# Nanobody mutations at an interface with methylated-DNA--protein-cysteine methyltransferase

The target was methylated-DNA--protein-cysteine methyltransferase from unclassified Bacteroidota.

Target sequence: MKVQVFEKAYFKSPIGLLELRGSSKGISKIIFLNESDVSDVDFDVVPECLQDCVNQFKEFFAGKRKEFNLLLDYKGSAFQCKVWKKILDIPYGKVLTYSELSEIVRNLDSIRAVASANSKNPIPIIIPCHRVVGVNHKLVGYLGGIWRKEWLLNFESGITQTTLF

Starting nanobody, numbered sequentially along its chain: QVQLVESGGGLVQAGGSLRLSCAASGSYEGFLGTGWYRQAPGKQRELVAAILLLGRTKYADSVKGRFTISRDNAKNTVYLQMNSLKPGDTAVYYCNLKAILDRDLESYWGQGTQVTVSS

Predicted complex (target, then binder):
């Protein structure tokens, strides 16, 4: 039995503090944190395997990057990984419904399973589960709280001179 | 396409009040948020206030406590109540609406309404 070894880095974003986890195999997890939980973190200490991730997040939230170019090391069931791989294909500034995603992955009978897989996304933002919406484009839910999904969708809808909060 | 029509601007004395309205018409599939921006001559357009789909509001520090954004879903209209106006609030005020059309996240702008606050 092997112990999972990973490095950590932290990134302060408009949607809260992010804990980034990964190794030389790639990014494995992103966790939304409360700032009160990590008040003694040195944001300038970034492990080598996470430097590209931190830099790409800086560019993304500055509005200068729309696609991530990072090695990913996420784990899940075969079905979960299939769902997440298709979610990765959703372009910046576009959305799919759960129904549409279910037909791409398998069929409409899979909607509940697809929604479950979407809610268990280990690498939010980079795997853009916020771009999957419900009937009539309702936001339904989000792993890190629905307000973060709302923010990300408003951010990606295009702003010429100012960003949303 | 979405069309936004601002109204309610004008000339007002310092300390006075105005209420801006932004009526949205046209077709879009999903509302994401709406807000007011302003631009004074020679300056960059800045966010004044926003109200998002889930009802969260955001305000620029310079207007907090004086301005209130609200939405009437039945009239498809967003309002900006501006109280205790200052000469520094003088600008063209623009309405912005963010929505989904087809599979695209879209952002729409009105033509603007002038607000002038005299001392």

All structures and binding effects described here were computed, and none was measured.

## The three CDRs

The first mutant carried E29->S/L105->Y. In the binder's CDR1, E29 had rested against target H137. In CDR3, L105 had contacted target G93, V95, L153, E156 and S157, with a main-chain hydrogen bond to G93. The pair was predicted to destabilize the complex greatly, and the starting design remained the running best. The mutant could not be placed reliably on the target. Tyrosine may have been too large for the leucine's site, although the mutations were not separated.

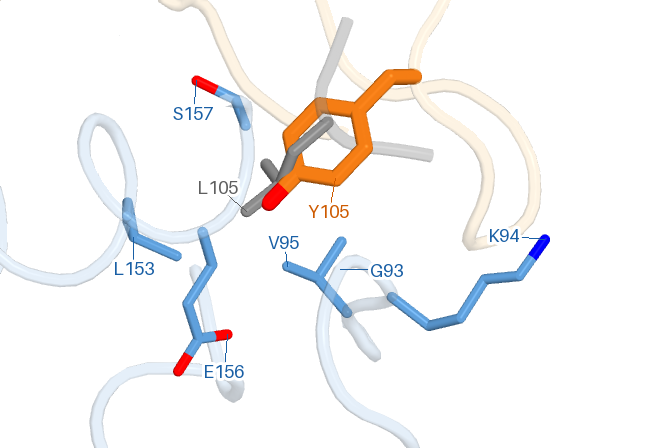
L105->Y, with the old side chain in gray, the new one in orange, and target G93, V95, L153 and their neighbors in blue. These views use one predicted model apiece and draw its polar contacts as dashes; the text goes by what most predictions agree on, which may be fewer bonds.

K58->Y replaced a CDR2 lysine that had only grazed target F165. The modelled interface improved greatly, and this mutant became the running best. Y58 lay against target W151 and F165. Binder L47 and L52 gained contacts with target T163 and N154, respectively, while binder I100 lost target V95. This aromatic patch probably accommodated an uncharged residue more readily than a lysine.

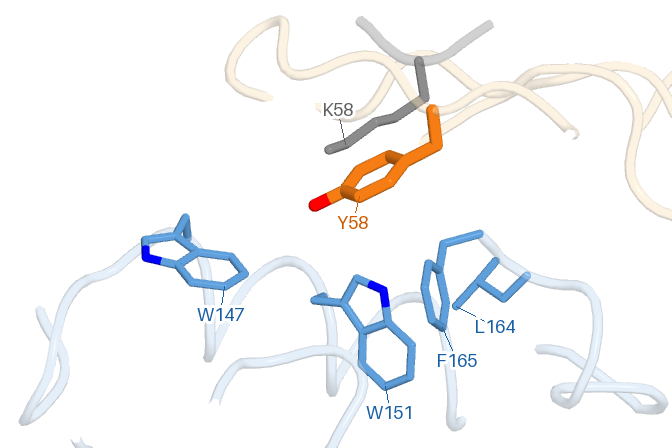
K58->Y with target W147, W151, L164 and F165.

G33->Y put a large ring on a CDR1 glycine that had been in marginal contact with target N154. The mutant was a far poorer predicted binder and was discarded. No dependable model of the complex emerged, possibly because the ring had too little room beside the target helix.

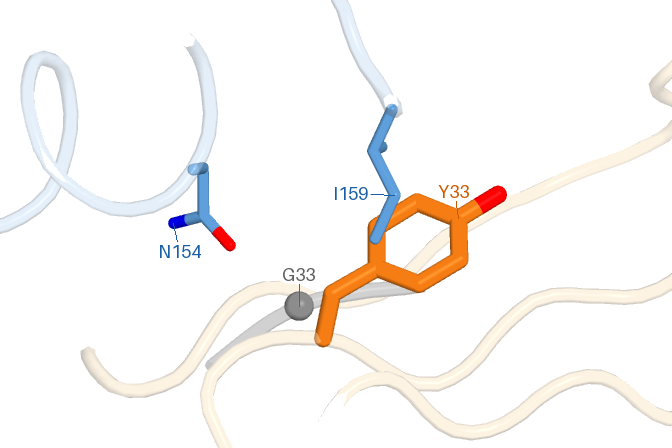
G33->Y with target N154 and I159.

L52->D/Y58->H changed two CDR2 residues. L52 had contacted target E150 and N154, and Y58 had contacted target W151 and F165. The combination was predicted to weaken binding severely and was not kept. Its binding mode was uncertain. An aspartate beside target E150 could have caused charge repulsion, but the histidine may also have contributed.

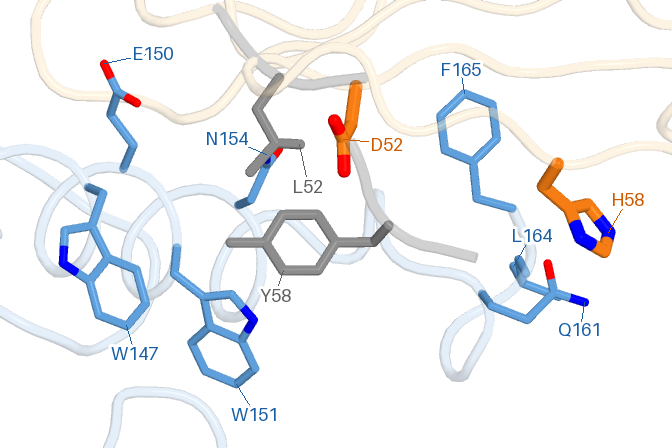
L52->D/Y58->H with target residues including E150, W151, N154 and F165.

I100->Y enlarged a CDR3 residue that had leaned on target H137. This mutant was expected to be a much weaker binder, so I100 stayed. It yielded no trustworthy bound arrangement, which suggested that the space under the loop suited a compact aliphatic side chain better than a long aromatic one.

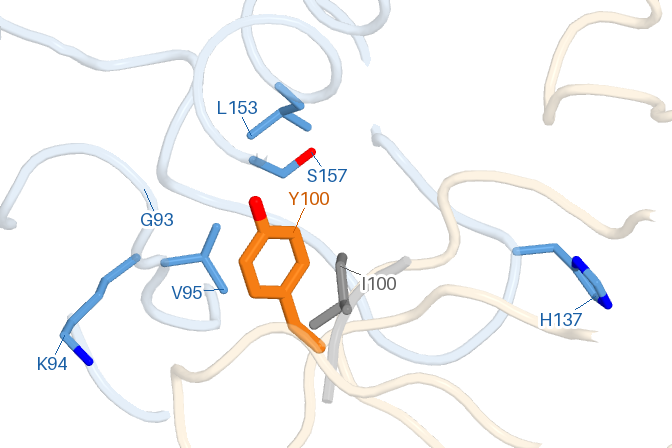
I100->Y with target residues including V95, H137 and L153.

## CDR2 and the CDR1 contact with target H137

G55->L added a side chain to a CDR2 glycine that had brushed target E150. The modelled interface deteriorated, and the glycine was retained. L55 found no persistent partner on the target, and binder L47 lost its contact with target T163. The loop may have needed glycine's backbone freedom, which leucine would have restricted without a compensating contact.

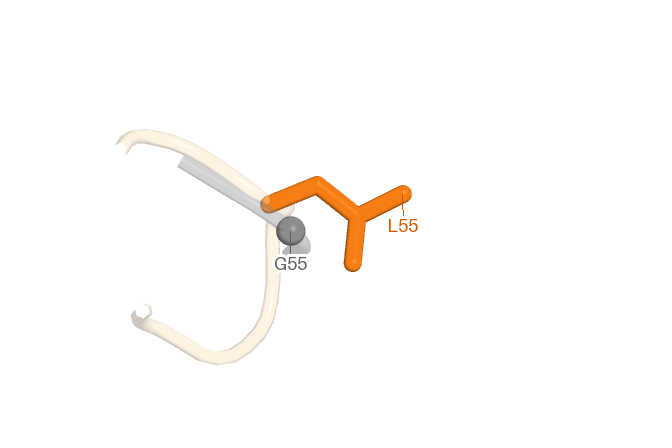
G55->L, with no target residue close enough to be drawn.

E29->D/Y58->G shortened two binder side chains. E29 had touched and hydrogen-bonded to target H137, while Y58 had lain against target W151 and F165. The pair was predicted to stabilize the complex, and both mutations entered the running best. D29 still touched H137, without the hydrogen bond, and G58 only skimmed target L164 and F165. Elsewhere, target Q161 gained a backbone hydrogen bond with binder G35 and a contact with binder L47, which left target T163. Binder L52 also reached target F165.

Removing the ring may have let the target's C-terminal segment settle closer to the framework, although a contribution from D29 could not be excluded. The earlier gain at position 58 may therefore have owed more to losing lysine than to adding tyrosine.

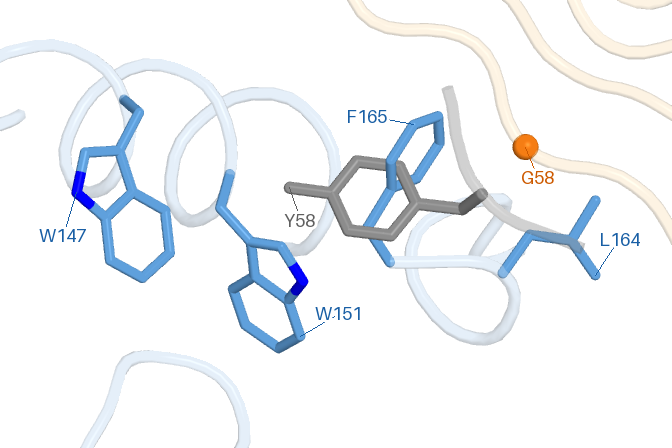
Y58->G with target W147, W151, L164 and F165.

## The surface around target L153 and N154

L105->I moved the branch point of the binder side chain that had sat among target G93, V95, L153, E156 and S157. The mutant was a poorer predicted binder and was dropped. I105 kept the main-chain hydrogen bond to G93 and most of the packing, but no longer reached E156. Because the two residues are isomers, shape probably mattered here as well as hydrophobicity.

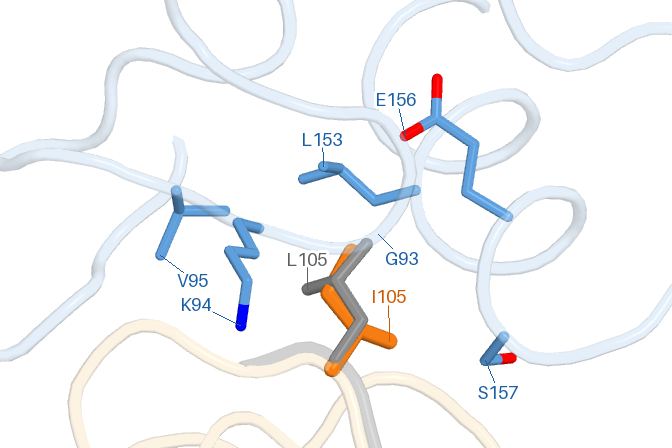
L105->I with target G93, K94, V95, L153, E156 and S157.

L32->I/D102->T altered CDR1 and CDR3 together. L32 had contacted target L153 and formed a backbone hydrogen bond with target N154, while D102 had formed one with target H137. The mutations were predicted to weaken binding, and neither was kept. T102 preserved its bond, whereas I32 touched L153 and N154 without the hydrogen bond. The bond between binder G35 and target Q161 also disappeared. Branching next to the backbone may have displaced CDR1, though the effect of I32 was not isolated.

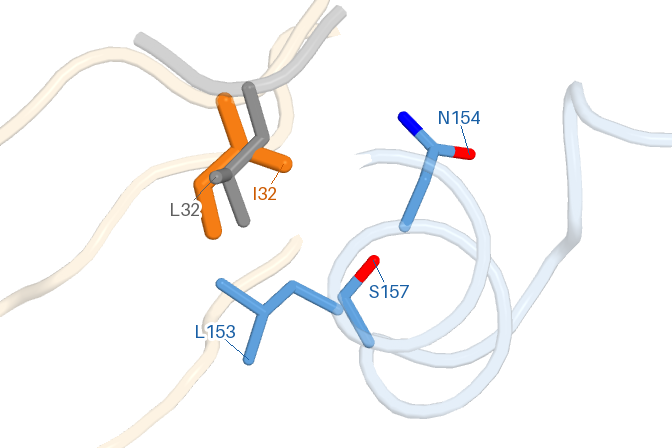
L32->I with target L153, N154 and S157.

L105->V shortened the CDR3 leucine that had spanned from target G93 and V95 to the helix bearing L153. The modelled interface deteriorated sharply, leaving the running best unchanged. V105 retained target G93, including the hydrogen bond, and S157, but lost V95, L153 and E156. Target Q161 bonded to binder N96 in place of G35. Valine was probably too short to fill the site.

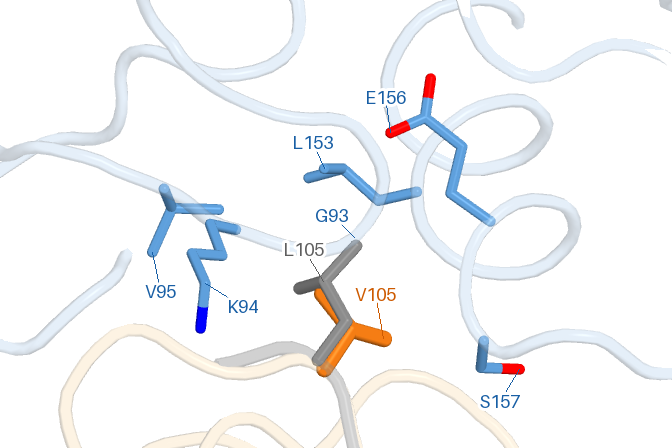
L105->V with target G93, K94, V95, L153, E156 and S157.

L32->M/A50->G replaced the binder leucine beside target L153 and N154, along with a CDR2 alanine that had touched target F165. The mutant was expected to be a far weaker binder and was set aside. M32 reproduced the leucine's contacts, but G50 scarcely reached F165. Binder G35 lost its bond to target Q161, while binder I100 regained target V95. Loss of the alanine methyl group and the greater flexibility of both new residues were plausible causes.

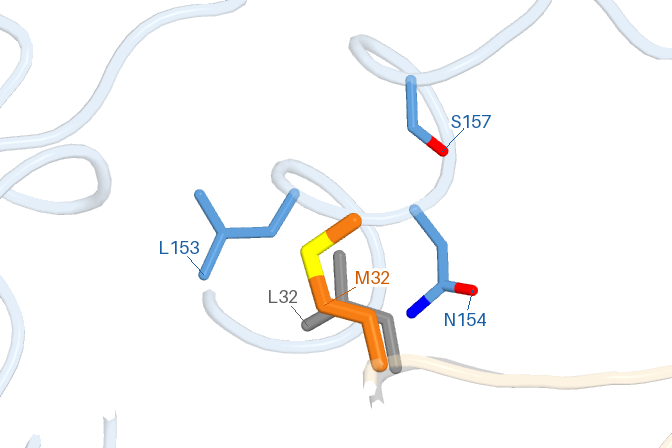
L32->M with target L153, N154 and S157.

G33->S added a small polar side chain where the binder's glycine had made only faint contact with target N154 and Q161. The mutation was predicted to strengthen binding and was carried into the running best. S33 hydrogen-bonded to both residues, and binder N96 gained a contact with Q161. Serine was apparently small enough to fit where tyrosine had not, and could link the two target residues.

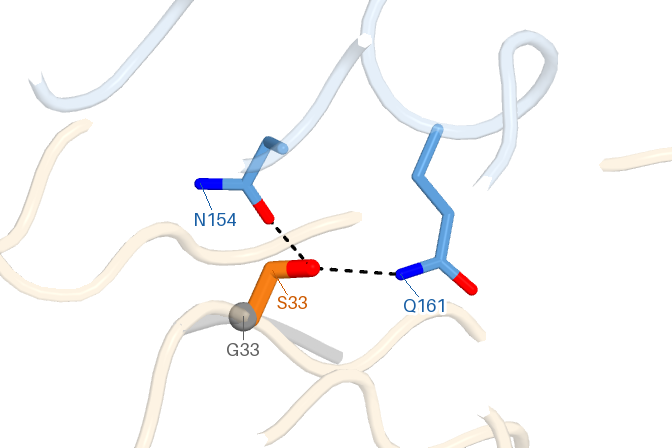
G33->S with target N154 and Q161.

In L32->I/Y59->H, the original leucine had engaged target L153 and N154, and the CDR2 tyrosine had lightly touched target L164. The pair was predicted to destabilize the complex markedly and was rejected. H59 remained peripheral, while I32 lost L153 and touched N154 without a hydrogen bond. Binder S33 and N96 lost interactions with target Q161, as did binder R56 with target F165. Binder K98 and I100 gained target I159 and V95, respectively. Both mutants containing I32 thus lacked its backbone bond to N154, which implicated isoleucine without proving it responsible.

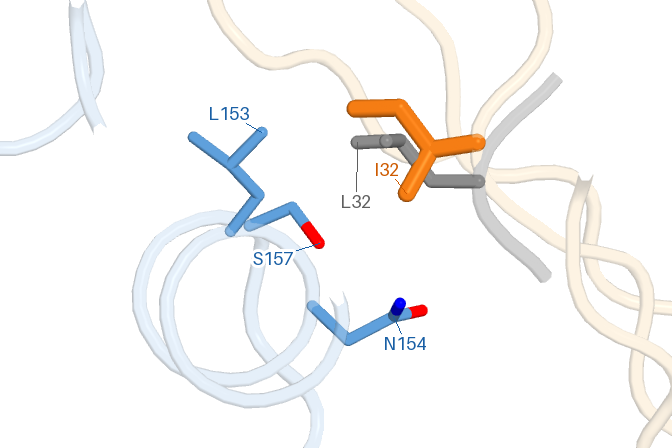
L32->I, from L32->I/Y59->H, with target L153, N154 and S157.

L105->R introduced a charge where the binder's leucine had contacted target G93, L153, E156 and S157. The result was a much poorer predicted binder, and L105 was retained. R105 engaged only G93, through packing and a hydrogen bond to its backbone. Binder L32 and S33 lost their hydrogen bonds to the target, despite some new packing on target N154 and I159. The long, charged side chain probably could not occupy the leucine's site, and the disturbance appeared to spread to CDR1.

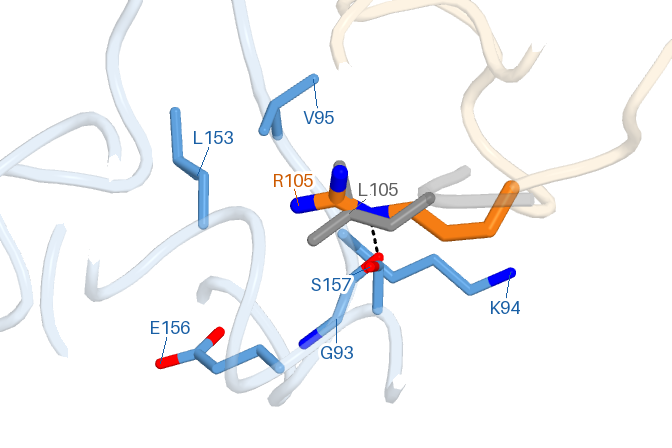
L105->R with target G93, K94, V95, L153, E156 and S157.

## CDR2 beside target F165

T57->F placed an aromatic ring at a binder position that had been just within reach of target F165. The modelled interface deteriorated greatly, and the threonine was kept. F57 made no lasting target contact. Hydrogen bonds were lost between binder L32 and target N154 and from binder S33 and Y37 to target Q161, although binder K98 gained a contact with N154. The local contacts did not explain these more distant losses.

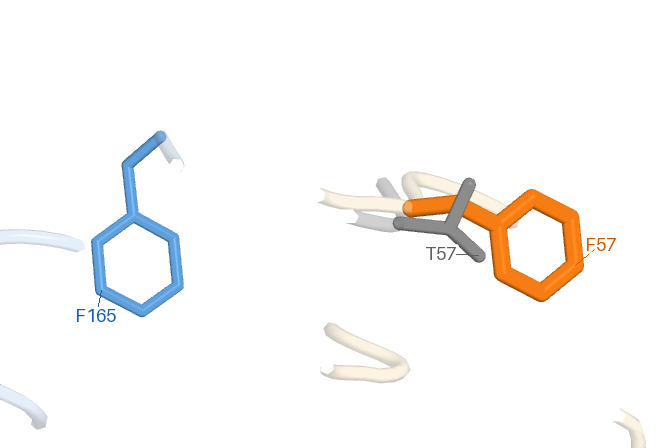
T57->F with target F165.

## The interface as a whole

The best design carried E29->D/G33->S/K58->G relative to the starting nanobody and was a far better predicted binder, with a confidently modelled interface.

Final sequence: QVQLVESGGGLVQAGGSLRLSCAASGSYDGFLSTGWYRQAPGKQRELVAAILLLGRTGYADSVKGRFTISRDNAKNTVYLQMNSLKPGDTAVYYCNLKAILDRDLESYWGQGTQVTVSS

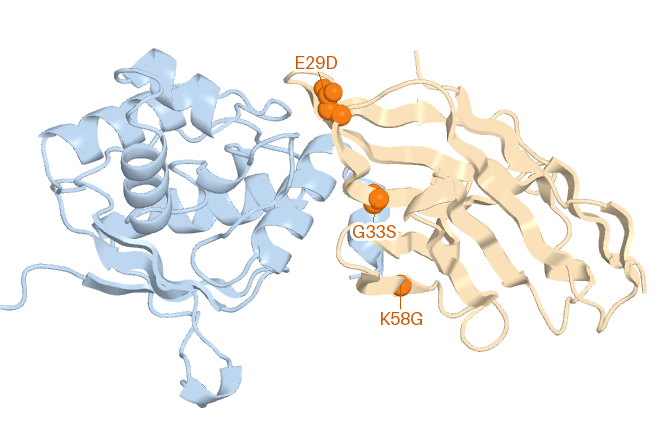
The final complex, with the target in pale blue, the binder in pale orange and the side chains that differ from the start as orange spheres.

In CDR3, the predictions favored leucine at binder position 105, between target G93 and the L153 helix, over isoleucine, valine or arginine. They also favored isoleucine over tyrosine at 100. Binder R103 and D104 formed salt bridges with target E100 and K94, respectively, but were never varied.

In CDR1, the predictions favored a small hydrogen-bonding residue, serine, at 33, facing target N154 and Q161. Binder G35 and Y37 also bonded to Q161. Leucine was favored at 32, although its replacements were only tested alongside other mutations.

In CDR2, the favored design presented nonpolar A50, L52, L53 and L54 to target L139, I146, E150 and F165. It kept glycine at 55 and threonine at 57, and had an uncharged residue at 58, where glycine paired with D29 did best. The predictions argued against lysine at 58, against bulky side chains at 33, 55 and 57, and against changes that disturbed the hydrogen bonds to target N154 and Q161.